User: How does a nanobody grip a surface where acidic side chains lie among hydrophobic patches? The target is the large polyvalent protein-associated domain-containing protein from the Terrabacteria group, possibly just one domain of it.

Target: MLTNEIVLKVFSDYLNRDTDFEVVLTSRGYTVMGFDNHRQDWNTVDYCPTPEALRDSLLNAYESFRELEITGGDRDLTEKEEAQIIEEQNALTALCEKEAAKCSS

Starting nanobody: QVQLVETGGGLVQPGGSLRLSCAASGFNVGFNSIGWARQVPGKGLEWVSRISVRNIIEYQDSVKGRFTISRDNAKSTVYLQMNSLKPEDTAVYYCAKKIVINGLIQYLWGQGTQVTVSS

This is the structural model for those sequences.
């Protein structure tokens, strides 16, 4: 069964590298926060009431971070680069499923 | 509930201008890549413009210099300013974003707004 702990473990390397996105526990549950560099302030990205919602929110945030790493913020992604990021996202989803299966018999 | 609603279409003469709006709900527009696509009569969908999370902007070559994409995060709205409109810009315009459903990447579309450019 997928848990928030599994999701955070799977995404930990990404979260340690991305300084513009954080996961916090609020009165609304697990919440993905994003730093708005224009306003110099943190804003809510998604309220994540389930581990699946948290995974899906972090998959979206991951895509934007990888775009920045690949392009330097200077251009859009190529079709090949988009396909590569989708493969990385699919691998993260598969790892979440693999880890969740270890917790189920 | 994630939703996109397009408005601002209409009938305009060649050389005229329109501003399309994409009202977004259920997600933070400032932390999502959002774009515009259009359905030209008798042809398939084609991408028109995109604005990324990091504000990287791309336009289809045929609209560069005439169209401008922007967003207002406080209003949860993405805009497409269309100037110097031509008859070939006649289409149903959709705003769109990638969405993750059950760990799978898909596209979310609005209902579309009709733009007609004719004399």
């Amino acid at each position: 069964m997928l848990t928030n702990e599994i999701v955070l473990k799977v995404f930990s390397d990404y979260l340690n590298r991305d300084t513009d996105f954080e996961v916090v526990l609020t009165s609304r549950g697990y919440t993905v926060m994003g730093f708005d560099n224009h306003r110099q302030d943190w804003n809510t990205v998604d309220y994540c009431p389930t581990p699946e919602a948290l995974r899906d929110s972090l998959l979206n945030a991951y895509e934007s971070f990888r775009e920045l790493e690949i392009t330097g913020g200077d251009r859009d992604l190529t079709e090949k680069e988009e396909a590569q990021i989708i493969e990385e996202q699919n691998a993260l989803t598969a790892l979440c499923e693999k880890e969740a299966a270890k917790c189920s018999s | 509930q994630v939703q996109l609603v397009e408005t601002g279409g209409g009938l305009v003469q060649p050389g005229g201008s329109l501003r399309l709006s994409c009202a977004a709900s259920g997600f933070n527009v400032g932390f999502n890549s959002i774009g515009w696509a259009r359905q030209v009569p008798g042809k398939g969908l084609e991408w028109v413009s995109r604005i990324s999370v990091r504000n990287i902007i791309e336009y289809q070559d045929s609209v560069k210099g005439r169209f401008t994409i922007s967003r207002d995060n406080a209003k949860s709205t993405v805009y497409l300013q269309m100037n110097s409109l031509k008859p070939e810009d006649t289409a149903v315009y959709y705003c769109a974003k990638k969405i993750v459903i059950n760990g799978l990447i898909q596209y979310l579309w609005g209902q579309g707004t009709q733009v007609t450019v004719s004399s």

Reply: It has to cover nonpolar surface while replacing the water that polar groups lose. Every structure here comes from a model, and every effect on binding is computed from those structures, not measured. Edits always refer to the binder, and numbering runs sequentially along each chain, without an antibody scheme.

User: What do F31M, K98R and I101A do together?

Reply: Predicted binding is about the same, so the start remains the working design. In CDR3, R98 forms salt bridges with target E63 and E82, which lysine only grazes, while position 101 stays peripheral. In CDR1, M31 keeps target F21 but loses the ring's packing around target G34 and V45. Gains and losses may cancel.

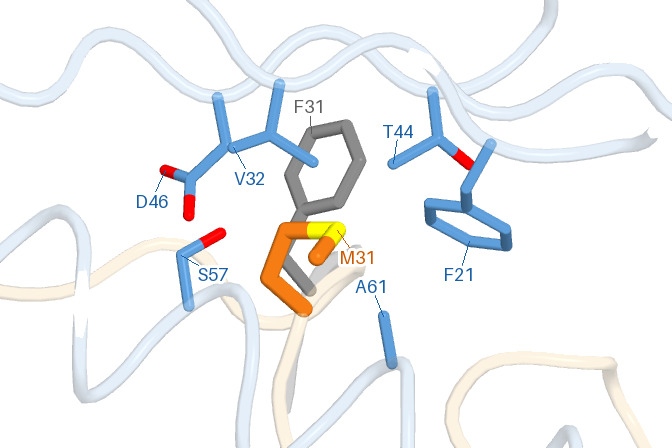
F31M is shown near target F21, T44 and D46, with the old side chain gray, the new one orange and target residues blue. The close-ups each come from a single predicted structure, whose polar contacts are dashed; the text counts only contacts that most of the models share.

User: What about N28T, R54Q and I105L?

Reply: This candidate is predicted to bind worse. In the working design, N28 hydrogen-bonds to the target's T44 backbone, R54 in CDR2 pairs with target D20, and I105 rests against target Q89. The candidate cannot be placed reliably, so its new contacts are unknown.

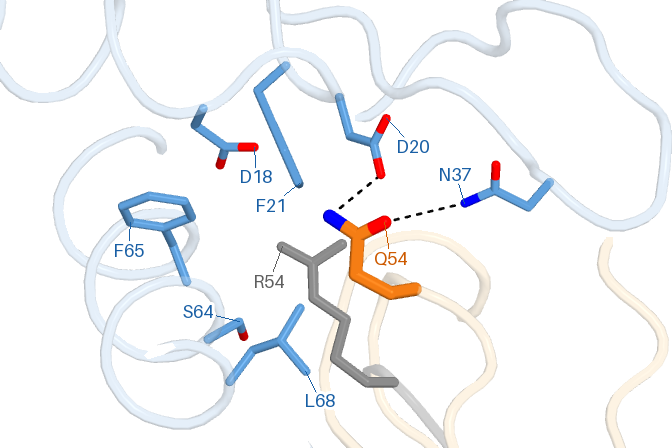
R54Q is shown with target D18, D20 and L68.

User: And I105L alone?

Reply: Predicted binding is weaker, with no dependable pose. Leucine moves the side chain's branch point, which may disturb CDR3's fit against target Q89 in this setting.

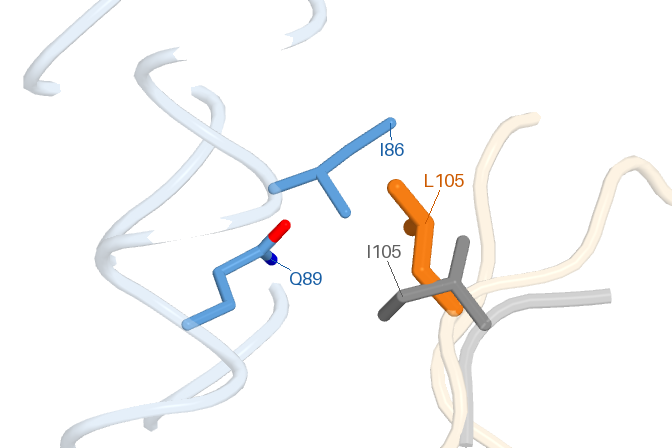
I105L appears beside target I86 and Q89.

User: How do F31H, N32R and R50H fare?

Reply: The candidate is predicted to bind worse, and its placement is uncertain. The edits replace a nonpolar ring against target F21, a hydrogen-bond partner for target N60 and a salt-bridge partner for target E82. Any of these could matter.

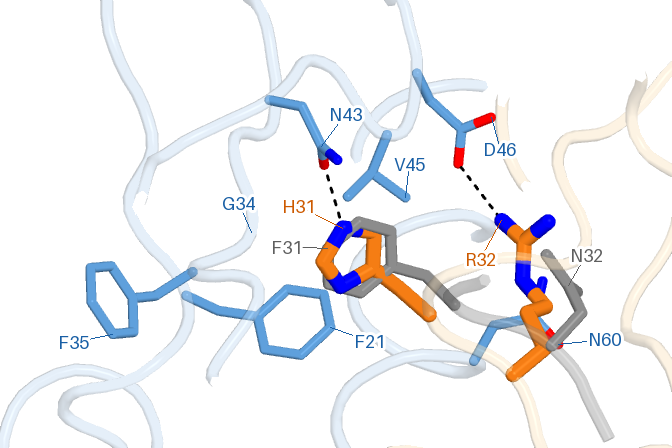
F31H and N32R are drawn with target F21, V45 and N60.

User: What happens with just R54N?

Reply: Predicted binding is weaker. Arginine bridges to target D20 and lies against target L68. No trustworthy pose emerges for asparagine, but it plausibly lacks the reach and charge for that job.

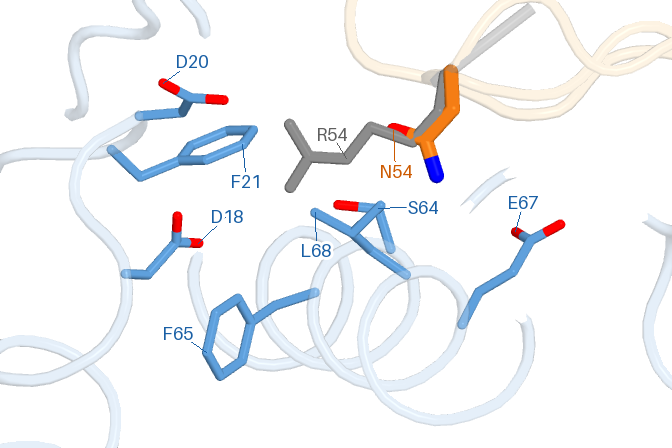
R54N is overlaid on the earlier pose near target D20 and L68.

User: And S52D, R54K and I56L?

Reply: This CDR2 combination is predicted to bind worse, without a clear pose. Lysine keeps the positive charge, but D52 may bring an acid near target E67, and leucine reshapes a side chain that meets target E67 and G73. Lysine itself cannot be judged separately.

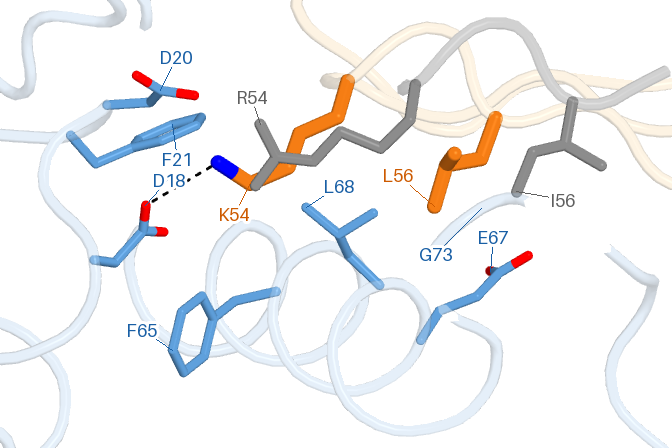
R54K and I56L appear with target D20, E67 and G73.

User: What of F31Y, R50H and I56Y?

Reply: Weaker binding is predicted, and the geometry is unresolved. Tyrosine adds a hydroxyl to the ring by target F21 and bulk by target E67, while the shorter, mostly neutral histidine probably cannot keep the salt bridge to target E82.

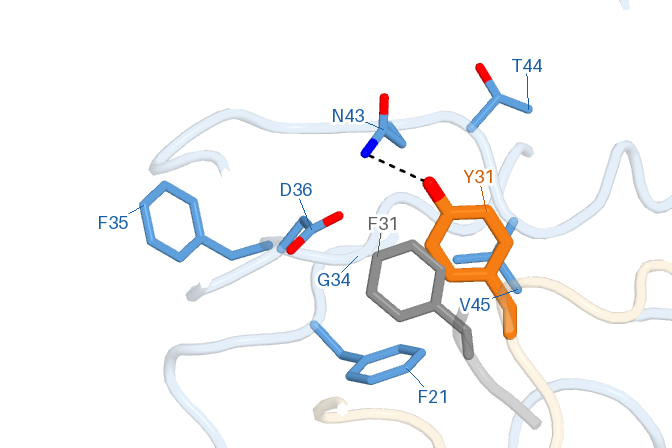
F31Y is shown among target F21, G34 and V45.

User: How about N32S, S52T and R54S?

Reply: The candidate is predicted to bind worse. It has no reliable placement, though the serines may be too short to replace the contacts with target N60 and D20.

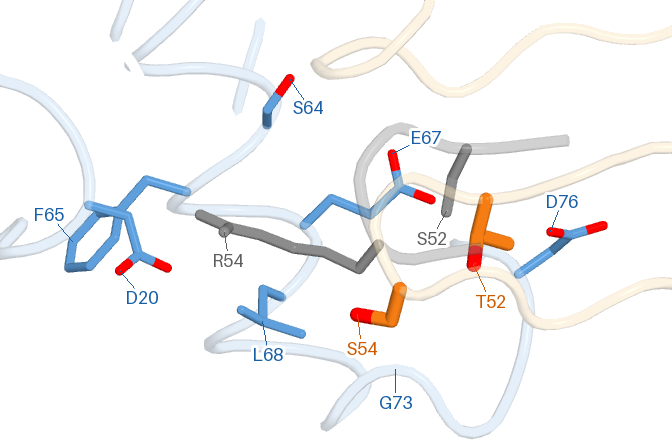
R54S and S52T are drawn near target D20, S64 and E67.

User: And N28H, V53S and R54W?

Reply: Predicted binding is weaker, so the start is still the working design. Serine offers less packing surface than valine against target S64, and tryptophan cannot form a salt bridge with target D20. With the pose uncertain, these are only possible causes.

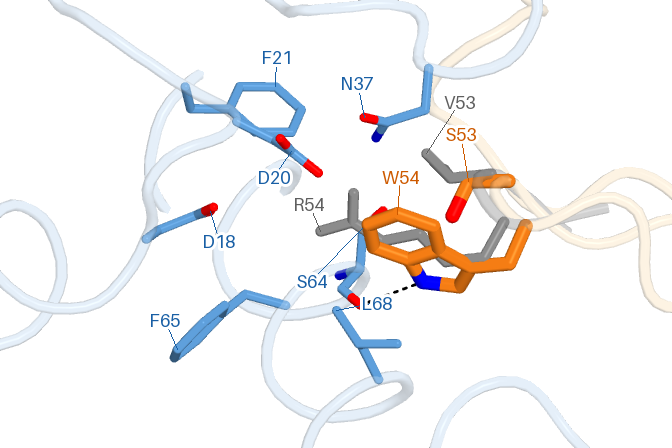
R54W and V53S appear with target D20, F21 and S64.

User: What does E58R do?

Reply: Predicted binding is far stronger, and this becomes the working design. The CDR2 glutamate sits close to target D76, acid beside acid. Arginine still leans on D76 and gains a salt bridge to target E67, probably turning repulsion into attraction. The pose also shifts: binder N28 trades the target's T44 backbone for hydrogen bonds to its V45 backbone and D46, while binder F31 leaves target G34 and F35 for V32.

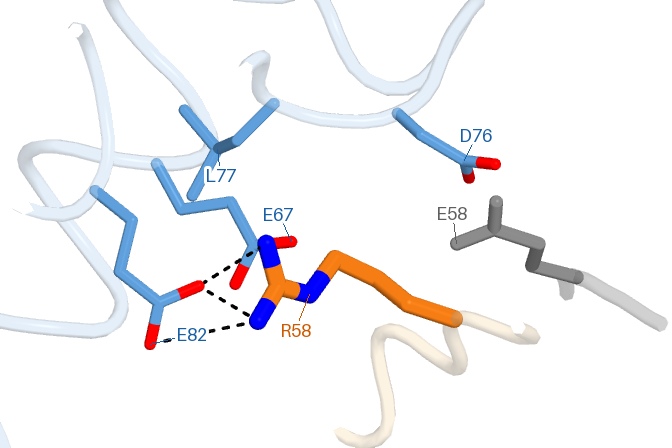
E58R is shown with target E67, D76, L77 and E82.

User: From there, what about L104V?

Reply: Predicted binding hardly changes, and leucine stays. It packs against target N90, whereas the shorter valine only brushes target N90 and T93, suggesting that this CDR3 contact contributes little.

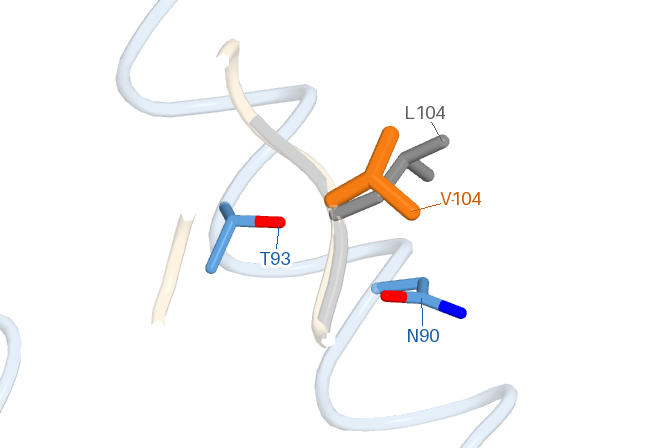
L104V appears beside target N90 and T93.

User: And G103D?

Reply: The candidate is predicted to bind about as well, and is not kept. Glycine's backbone hydrogen bonds to target T93 and E97 give way to packing. Aspartate gains a salt bridge to target R55 but approaches the negative E97, so the effects may offset each other.

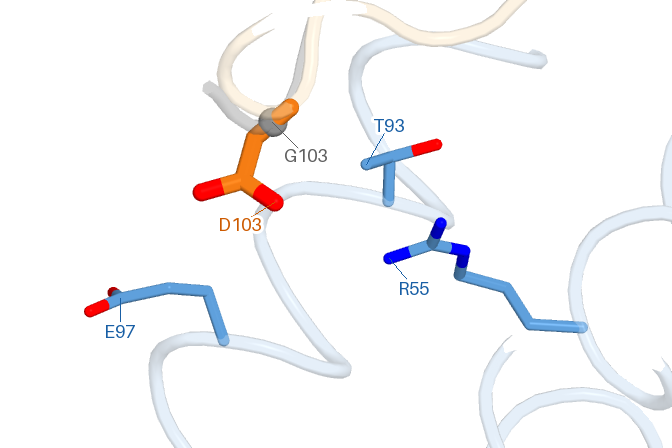
G103D is drawn with target R55, T93 and E97.

User: What comes of R54F, R58I and L104Y?

Reply: Predicted binding is weaker. In the working design, R54 now pairs with target D18 and D20 and hydrogen-bonds to target S64; phenylalanine merely rests on target L68. I58 loses the bridge to target E67, Y104 covers target N90 and T93, and the pose moves. Nonpolar contact seems a poor substitute for those charge pairs.

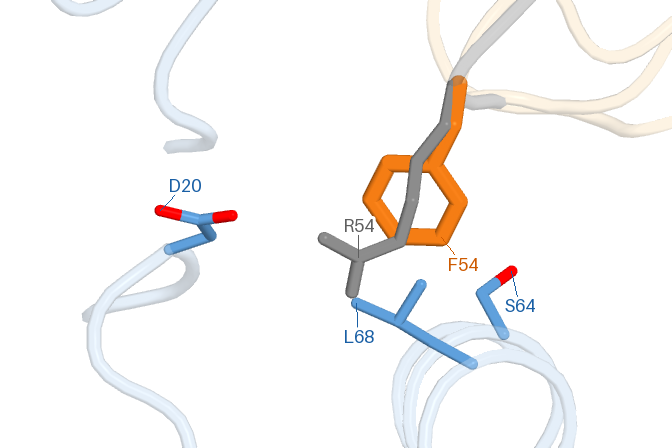
R54F is shown on the new pose with target D20, S64 and L68.

User: How about N28R, F31V and G103Q?

Reply: This candidate is predicted to bind far worse. R28 keeps the hydrogen bond to the target's V45 backbone but loses that to D46. V31 no longer reaches target F21, V32 or S57, and its backbone bond to target N60 is gone. Q103 swaps backbone hydrogen bonds for packing on target T93 and E97. Losing the ring may be costly, but no edit is isolated.

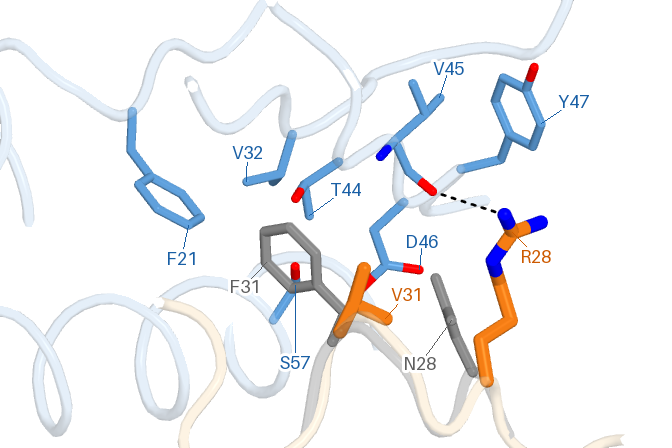
F31V and N28R appear among target F21, V32, V45 and D46.

User: And R50Y, R58D and Y107R?

Reply: Far weaker binding is predicted, with a shifted pose. Binder R50 and R58 both bridge to target E67 in the working design. Y50 offers a hydrogen bond instead, and D58 puts negative charge back beside target D76. A new salt bridge from R107 in CDR3 to target E82 apparently cannot compensate.

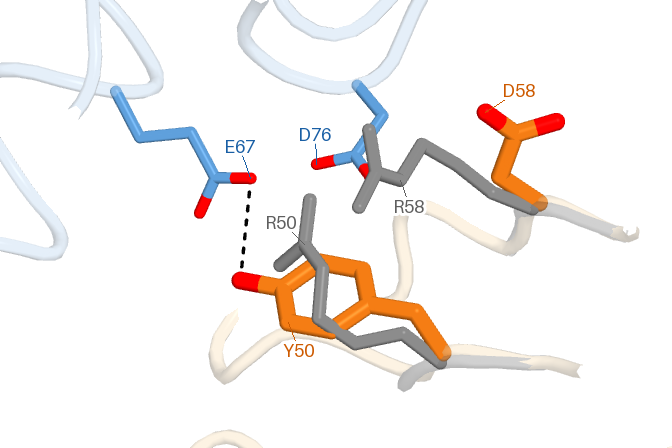
R58D and R50Y are shown on the new pose with target E67 and D76.

User: What does V53E do?

Reply: Predicted binding is far weaker. Valine nestles against target F21 and N60. Glutamate gains hydrogen bonds to target S64 and the A61 backbone, yet binder R54 loses its bridge to target D20, and binder R58 its bridge to target E67. Burying a carboxylate on an acidic surface likely costs more than the hydrogen bonds repay.

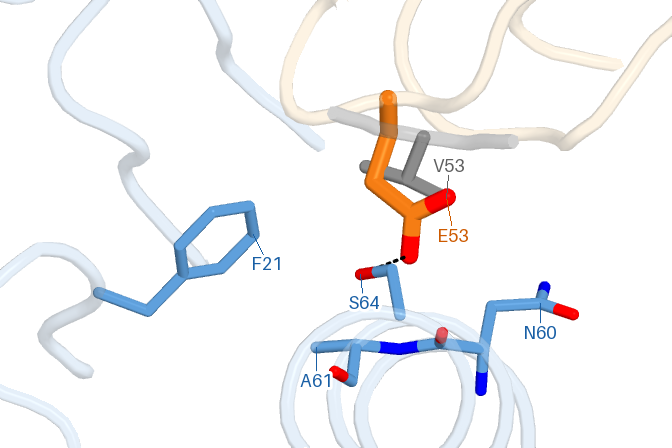
V53E is drawn with target F21, N60, A61 and S64.

User: What about I99Q, G103D and I105L?

Reply: The candidate is predicted to bind better and becomes the working design. Q99 hydrogen-bonds to target D56, where isoleucine has no lasting contact. D103 lies against target E97 despite their like charges. L105 keeps target Q89 and the backbone bond to target N90 but leaves target I86, and binder K98 loses its hydrogen bond to Q89. Q99 is a tempting explanation, since G103D alone changes little and I105L alone weakens predicted binding. However, that leucine result comes from the starting design, so the credit stays with the combination.

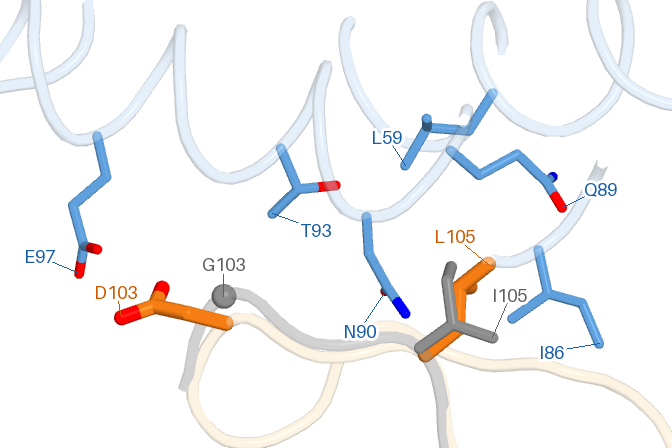
I105L and G103D appear with target I86, Q89, N90 and E97.

User: Which design is best overall?

Reply: The one carrying E58R, I99Q, G103D and I105L. It is predicted to bind far better than the start, with a confidently modelled interface.

Its sequence: QVQLVETGGGLVQPGGSLRLSCAASGFNVGFNSIGWARQVPGKGLEWVSRISVRNIIRYQDSVKGRFTISRDNAKSTVYLQMNSLKPEDTAVYYCAKKQVINDLLQYLWGQGTQVTVSS

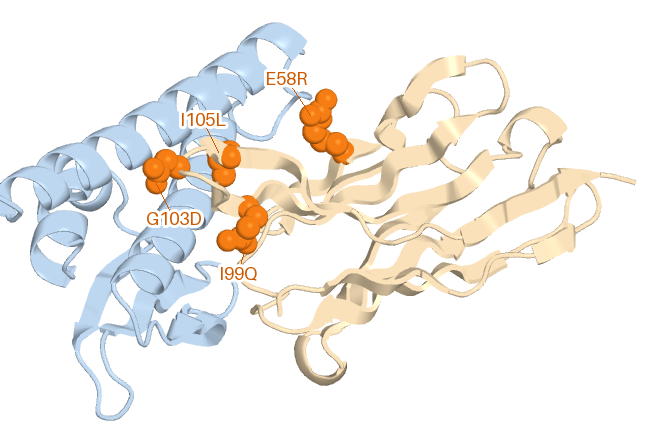
The whole complex shows the target in pale blue, the binder in pale orange and side chains changed from the start as orange spheres.

User: So what does this target want from a binder?

Reply: The predictions favor long, positive CDR2 side chains facing the target's acids. In the final model, binder R54 pairs with target D18 and D20, R50 with target E67, and R58 now with target E82. Binder K98 and framework K64 add bridges to target E63 and D76, respectively.

They also favor nonpolar cover for target F21, supplied by the binder's aromatic F31 and compact V53. Binder amides N28, N32 and Q99 hydrogen-bond to target D46, N60 and D56, though their separate contributions are untested. Binder positions 103 and 104 tolerate some change, while the preference at 105 may depend on its surroundings.

The predictions argue against acids at binder positions 53 and 58, against giving up arginine at 54 and, less certainly, against a small side chain at 31. A new hydrogen bond or salt bridge needs weighing against the contacts it displaces.